Variants of a minibinder against an SRPBCC family protein

The target was an SRPBCC family protein from Gilvimarinus.

Target sequence: MRTETLSVLIHAPADQVDRFVRDVKNLPRWVPFFTSVIRSDKSGVWLVETPDGPAEFEFVAANPFGVLDHTIRFASGASLTNPMRVLNNGDTSVLTFTVFQVNAMTEQQFKEDLRLVKKDLSTIRRLIETSSQA

Starting minibinder, 85 residues: SQELYEELAKLVAEGNFEEASKVAKKILELKKAASPDGIITNEDFKEVFQRLKKVYREQGGYDEWLLIIMLRYMMRIVQELMEQQ

Structure prediction before any mutation:
Amino acid sequence: MRTETLSVLIHAPADQVDRFVRDVKNLPRWVPFFTSVIRSDKSGVWLVETPDGPAEFEFVAANPFGVLDHTIRFASGASLTNPMRVLNNGDTSVLTFTVFQVNAMTEQQFKEDLRLVKKDLSTIRRLIETSSQA
Amino acid sequence: SQELYEELAKLVAEGNFEEASKVAKKILELKKAASPDGIITNEDFKEVFQRLKKVYREQGGYDEWLLIIMLRYMMRIVQELMEQQ
């Protein structure tokens, strides 16, 4: 069972990256299966529409350590937590995402999941860097 | 086609995600080709996944984790198709 941590270098300060990623209005811009995001009855918990139906979405509480872990809770009761970090690198940042080979995932499917996550990280980088040009 | 959904649901229930992904890709490509503009949308994806979920359960599928695993593979397929648009 494999674990890989992917990273991207972003030409923006870590606090800017943190603010962008935590702003749930940006989720549909880099998570293609979220079609809407609405505040729920629970503080810090959002209702998102997914191909499986409505789900709950929550970031770990705001913190000064660059922790961007987030959890998706599906109506079935299944949940996924994605470990995500933004690391300070002076005027630039490193954004990381840890991918776990889940049960029954083949090596080829895991490699494809890694490629998708790398694309998501690149999308975040592009969105942040292009908005900074304005 | 109903036959592709039945095959997909069976493969998911068996945990054969390599073959399941091939069948899912066929379904999604057919959905894209049948659209007036040759465009696959997030609503198309939702429709395909909901139909898979229904067929899986009709066949006696009980493990919801297998559906979530398949959802993750299908997200990759859809994203690739959308990038081609």

Every structure and outcome here came from computation rather than measurement, so each is a plausible but untested prediction.

1. We begin with F49K in the binder's third helix and I68M in its fourth, a pair predicted to bind worse than the starting design. An aromatic ring became a positive charge, and a branched hydrophobic side chain became a flexible one. Neither binder could be placed reliably on the target, so contacts could not explain the result, and the start remained the current lead.

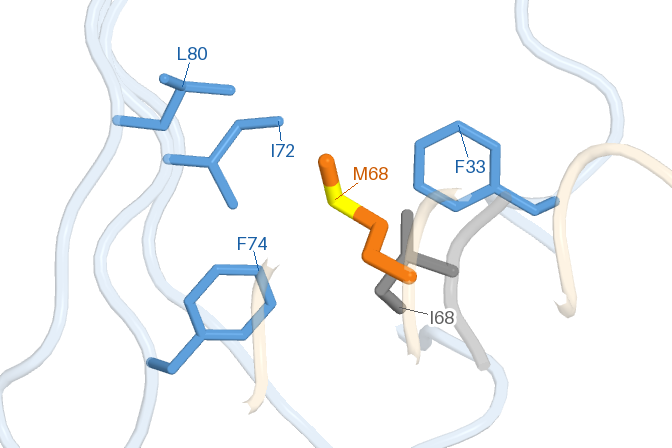
I68M near target Phe33, Ile72, Phe74 and Leu80, with the old binder overlaid on the new pose, the old side chain gray, the new one orange and target residues blue. The close-ups each come from a single predicted structure, whose polar contacts are dashed; the text goes by what most predictions agree on, which may be fewer bonds.

2. The next candidate spread S21Q, N42I and Q79N over helices two, three and four, and its predicted binding was worse than the lead's. It lengthened one polar side chain, made another hydrophobic and shortened the third by a carbon. Its position on the target was uncertain too.

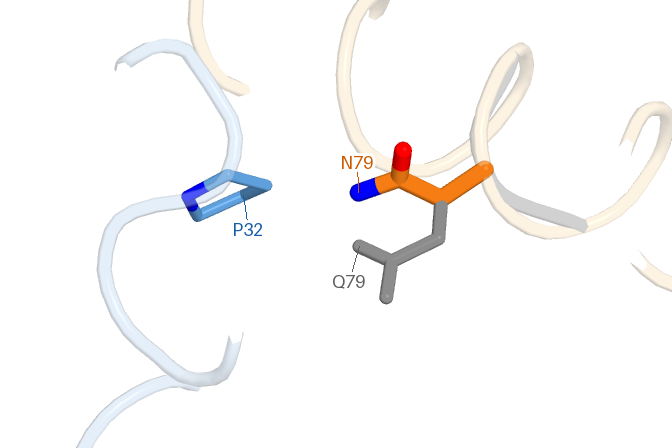
Q79N beside target Pro32, with the old binder overlaid on the new pose.

3. Combining Q50R in helix three with R72E and Y73M in helix four gave a candidate expected to bind worse. Notice that it added a positive charge on one helix while reversing a charge and removing a ring on the other. With no dependable pose, the loss could not be traced to any one of these.

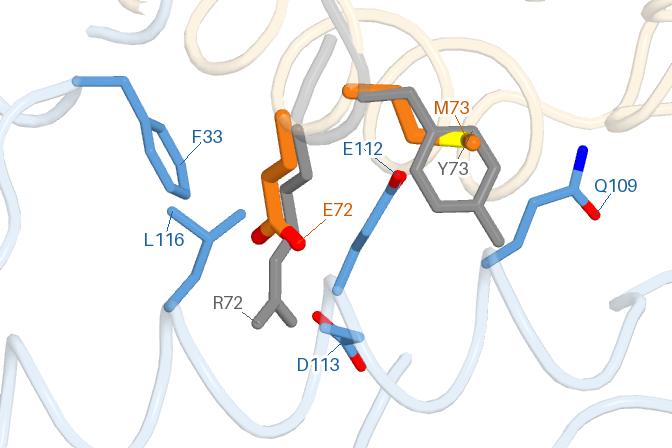
R72E and Y73M overlaid in the new pose, with target Phe33, Gln109, Glu112, Asp113 and Leu116.

4. G15I in a loop, together with L71V and R76K in helix four, was also predicted to bind worse. Glycine allows turns that isoleucine makes difficult, and valine suits a helix less well than leucine, so the binder's own fold may have suffered. That was an inference from chemistry alone, since the interface remained unresolved.

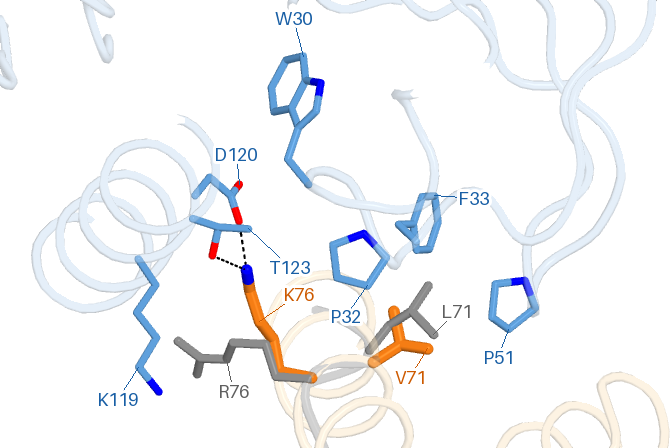
R76K and L71V overlaid in the new pose, with target Trp30, Pro32, Phe33, Pro51 and Asp120.

5. With I39K in a loop and Q50R in helix three, the binder was modelled as binding worse than the current lead. Both mutations added positive charge, one at the expense of a hydrophobic side chain. No trustworthy contacts showed what those charges faced.

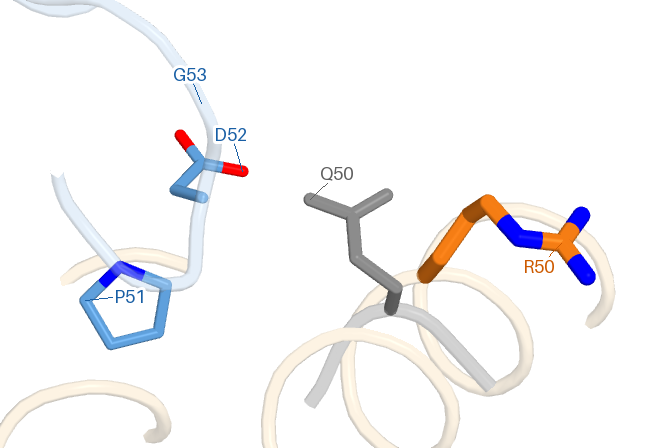
Q50R beside target Pro51, Asp52 and Gly53.

6. L71W, R76N and E80Y, all in helix four, made predicted binding worse. This candidate brought in two large rings and removed two charges. Aromatic side chains often anchor interfaces, but adding them here did not settle the binder into a definite position.

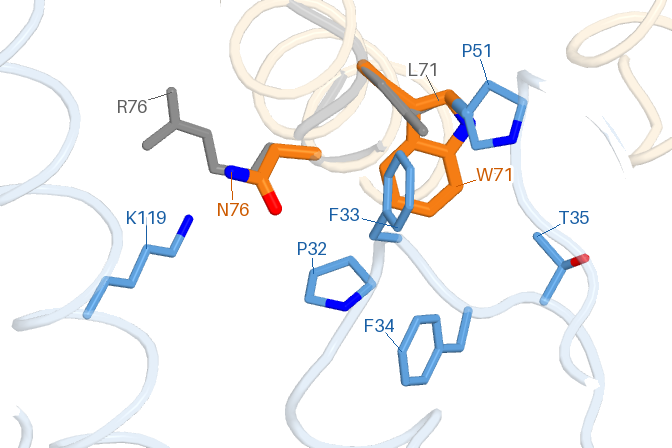
L71W and R76N overlaid in the new pose, with target Pro32, Phe33, Thr35, Pro51 and Lys119.

7. Staying on helix four, I68V, R76K and E83A were together predicted to bind worse. The first two were conservative, trimming a hydrophobic side chain and exchanging one positive group for another, while the third removed an acid near the chain's end. The pose was again too uncertain to supply a reason.

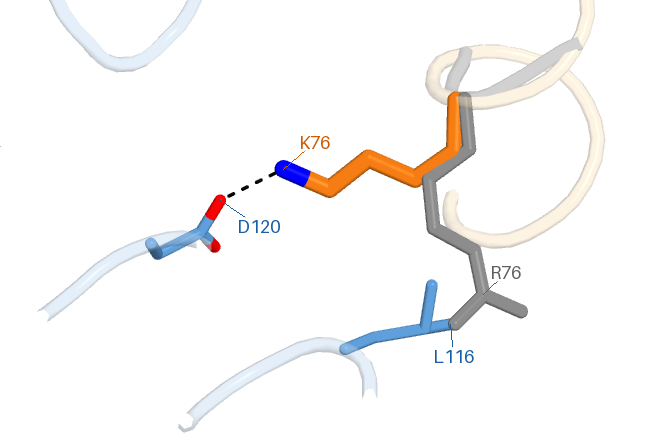
R76K near target Leu116 and Asp120, with the old binder overlaid on the new pose.

8. The candidate carrying F17Y in helix two and Q79F in helix four was expected to bind worse. It added a hydroxyl to one ring and replaced a hydrogen-bonding amide with another ring. How either met the target could not be established.

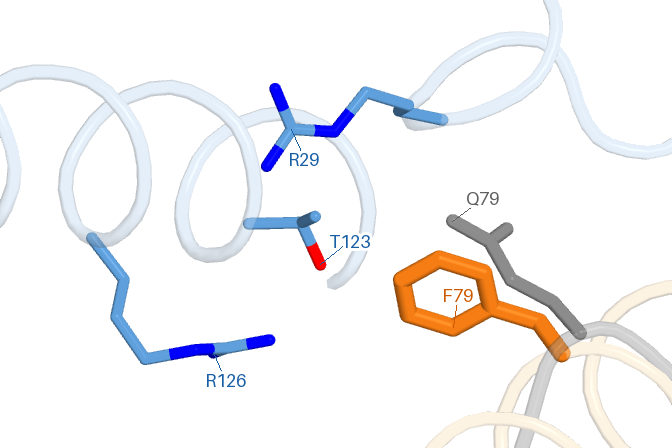
Q79F overlaid in the new pose, with target Arg29, Thr123 and Arg126.

9. For K46W in helix three and R72V in helix four, the prediction was again worse binding. Two long, positive side chains became hydrophobic and lost the ability to form salt bridges. No reliable pose showed whether that mattered, and the starting design stayed in the lead.

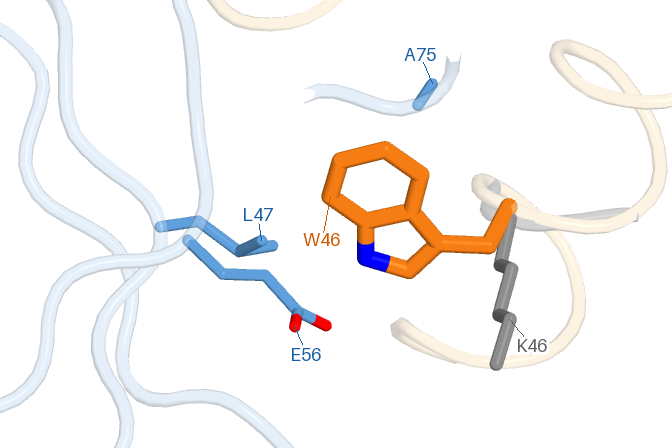
K46W overlaid in the new pose, with target Leu47, Glu56 and Ala75.

10. The candidate with D63N, in the loop before helix four, and R76Y, within that helix, was predicted to bind better. Now the binder had a well-defined position, with its Tyr76 resting against target Leu116. A tyrosine ring offers a leucine a broad nonpolar face, which may have helped to seat the helix. Binder Asn63 made no lasting contact with the target, although removing a charge there could have acted indirectly, so the credit could not be divided. Both mutations were carried forward in the new lead.

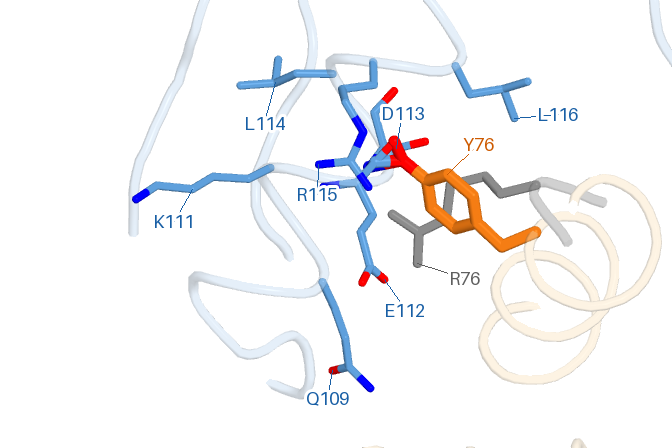
R76Y with target Gln109, Glu112, Asp113, Arg115 and Leu116.

11. On that background, K46Y in helix three with E64H and Y73I in helix four was predicted to bind far worse. In the current lead, binder Lys46 formed a salt bridge with target Glu49 and lay against target Pro51. Binder Glu64 only grazed target Ser76, as binder Tyr73 did target Gln109. Tyrosine could not preserve the salt bridge, which made K46Y a reasonable suspect, but the candidate had no dependable pose in which to check this.

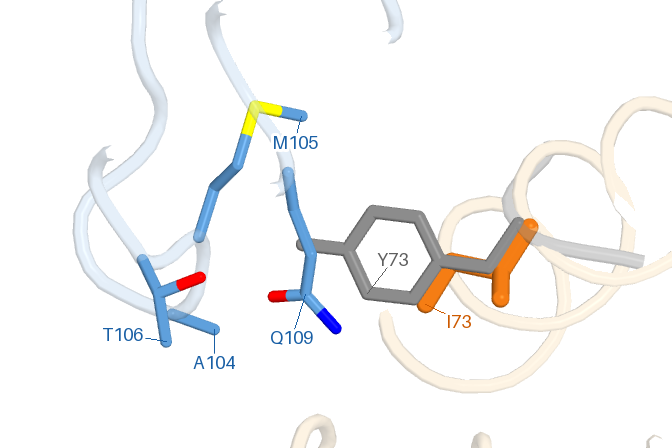
Y73I laid onto the earlier design's pose, with target Ala104, Met105, Thr106 and Gln109.

12. Next came R72N and Y76W, one turn apart on helix four, and predicted binding was much worse. In the lead, binder Arg72 paired its charge with target Asp113, something a short, neutral asparagine could not do. Tryptophan kept position 76 aromatic, but may have fitted against target Leu116 less well than tyrosine. The binder lost its defined placement, and either mutation could have been responsible.

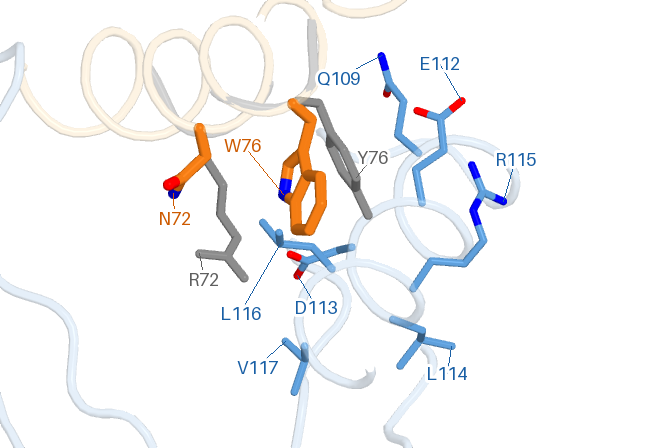
Y76W and R72N laid onto the earlier design's pose, with target Glu112, Asp113, Leu116 and Val117.

13. F17Y in helix two and R72M in helix four yielded a candidate expected to bind far worse. Binder Phe17 had only brushed target Gln109, whereas binder Arg72 had made the salt bridge to target Asp113. Methionine retained much of arginine's length without its charge, and the pose became uncertain even with Tyr76 intact. Together with the previous candidate, this suggested that the charge mattered, although position 72 was never changed alone.

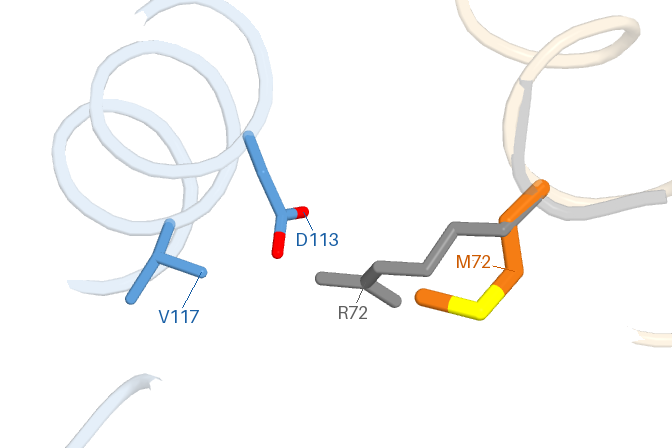
R72M laid onto the earlier design's pose, with target Asp113 and Val117.

14. Two lysines on helix four, Y73K and M82K, left the binder predicted to bind much worse than the current lead. Binder Tyr73 had lightly touched target Gln109, and binder Met82 had rested on target Phe33. Both sites went from neutral to positively charged. Without a credible new pose, the contacts could not tell us whether the added charge or the lost packing was to blame.

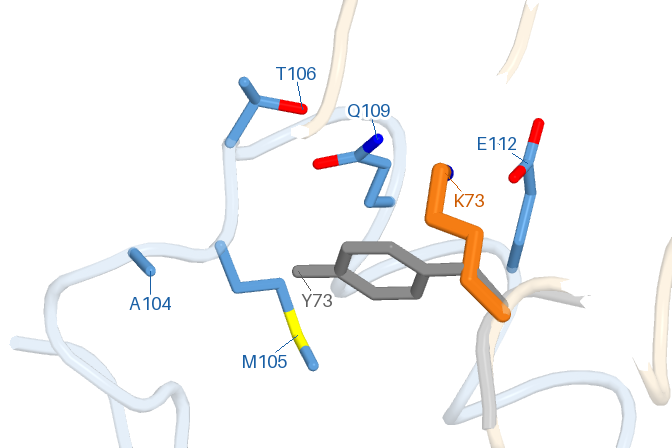
Y73K laid onto the earlier design's pose, with target Ala104, Met105, Thr106, Gln109 and Glu112.

15. Q50R in helix three, with E64N and Y73G in helix four, was modelled as binding far worse. Binder Gln50 had hydrogen-bonded to the backbone of target Pro51 and Asp52, an arrangement that the longer arginine might not have reproduced. Binder Glu64 and Tyr73 had made only marginal contacts, with target Ser76 and Gln109 respectively, but a glycine in mid-helix could also have loosened the fold. These remained guesses, because the candidate could not be positioned reliably.

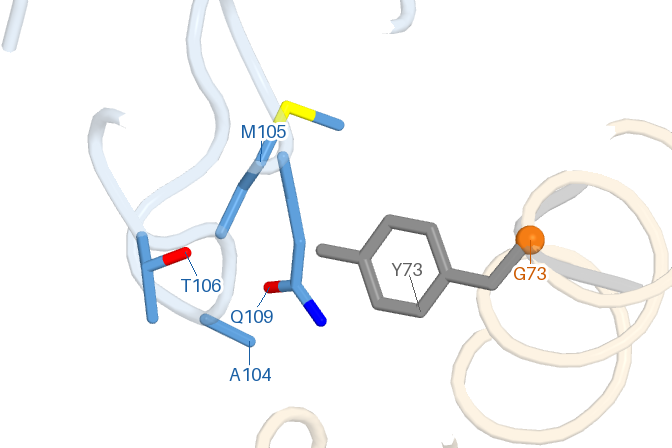
Y73G laid onto the earlier design's pose, with target Ala104, Met105, Thr106 and Gln109.

16. Y73A, M75G and M82K, all on helix four, gave a candidate predicted to bind far better, and it became the lead. The new side chains themselves did little at the interface. Where binder Tyr73 had grazed target Gln109, Ala73 grazed target Glu112, Arg115 and Leu116. Both methionines had leaned on target Phe33, but Gly75 only skimmed target Pro32 and Phe33, and Lys82 had no consistent partner. The whole binder, however, shifted. Its Phe17 now lay against target Glu112, its Phe49 against target Pro51 and its Leu66 against target Gln109. In exchange, binder Gln50 and Lys53 lost hydrogen bonds to the backbone of target Asp52, and binder Trp65 left target Ser79. Removing bulk at positions 73 and 75 may have let the helices settle more snugly, though no mutation was isolated. Notice that M82K had also appeared in candidate 14, with a different partner and the opposite outcome.

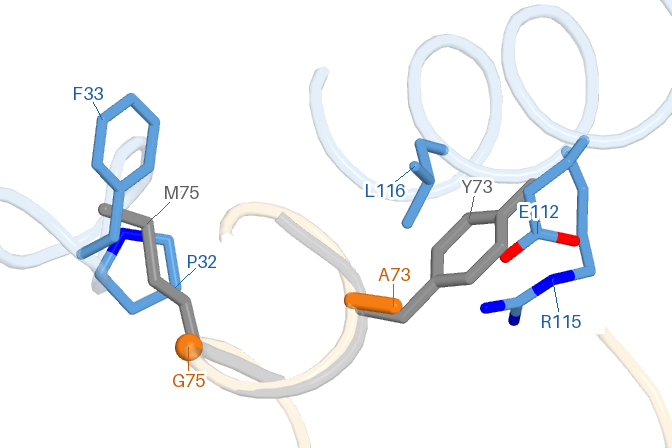
Y73A and M75G overlaid in the new pose, with target Pro32, Phe33, Glu112, Arg115 and Leu116.

Candidate 16 was the best design overall. It carried D63N, Y73A, M75G, R76Y and M82K, had a confidently modelled interface, and was predicted to bind far better than the start.

Final sequence: SQELYEELAKLVAEGNFEEASKVAKKILELKKAASPDGIITNEDFKEVFQRLKKVYREQGGYNEWLLIIMLRAMGYIVQELKEQQ

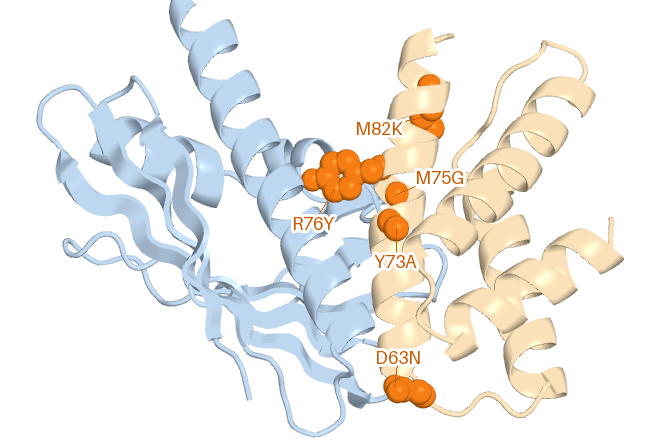
The whole final complex, with the target pale blue, the binder pale orange and the side chains that differ from the start as orange spheres.

So what did this target want from a binder? The predictions favored an interface carried by helices three and four, with tyrosine at binder position 76 and arginine at 72. In the final model, Tyr76 lay against target Pro32 and Lys119 and hydrogen-bonded to target Asp120 and the backbone of target Trp30, using both its ring and its polar character. Arg72 formed a salt bridge with target Asp113 while resting on target Phe33 and Leu116. Beside these, the predictions favored small residues at 73 and 75 together.

Hydrophobic side chains supplied much of the remaining fit. Binder Phe45 and Leu71 met target Phe33 and Pro51, and binder Phe49 also covered that proline. Binder Trp65 sat on target Ala78 and Leu80, and binder Ile68 on target Phe74, while binder Phe17, Leu66 and Ile69 lined the target helix around Gln109 and Glu112. Among the polar residues, binder Gln50 and Gln79 bonded to the target backbone at Pro51 and Arg29 respectively, binder Lys46 lay along target Pro51, and binder Lys53 paired with target Asp52.

The predictions disfavored every candidate that replaced binder Arg72, put an aromatic ring at 46 or arginine at 50, or altered the hydrophobic residues at 49, 68 or 71. Binder Glu64 ended up near the like charge of target Asp52, but it also hydrogen-bonded to target Ser76, and the earlier candidates that replaced it fared much worse. Because mutations always came in groups, each of these cautions rested on combinations rather than on a single substitution.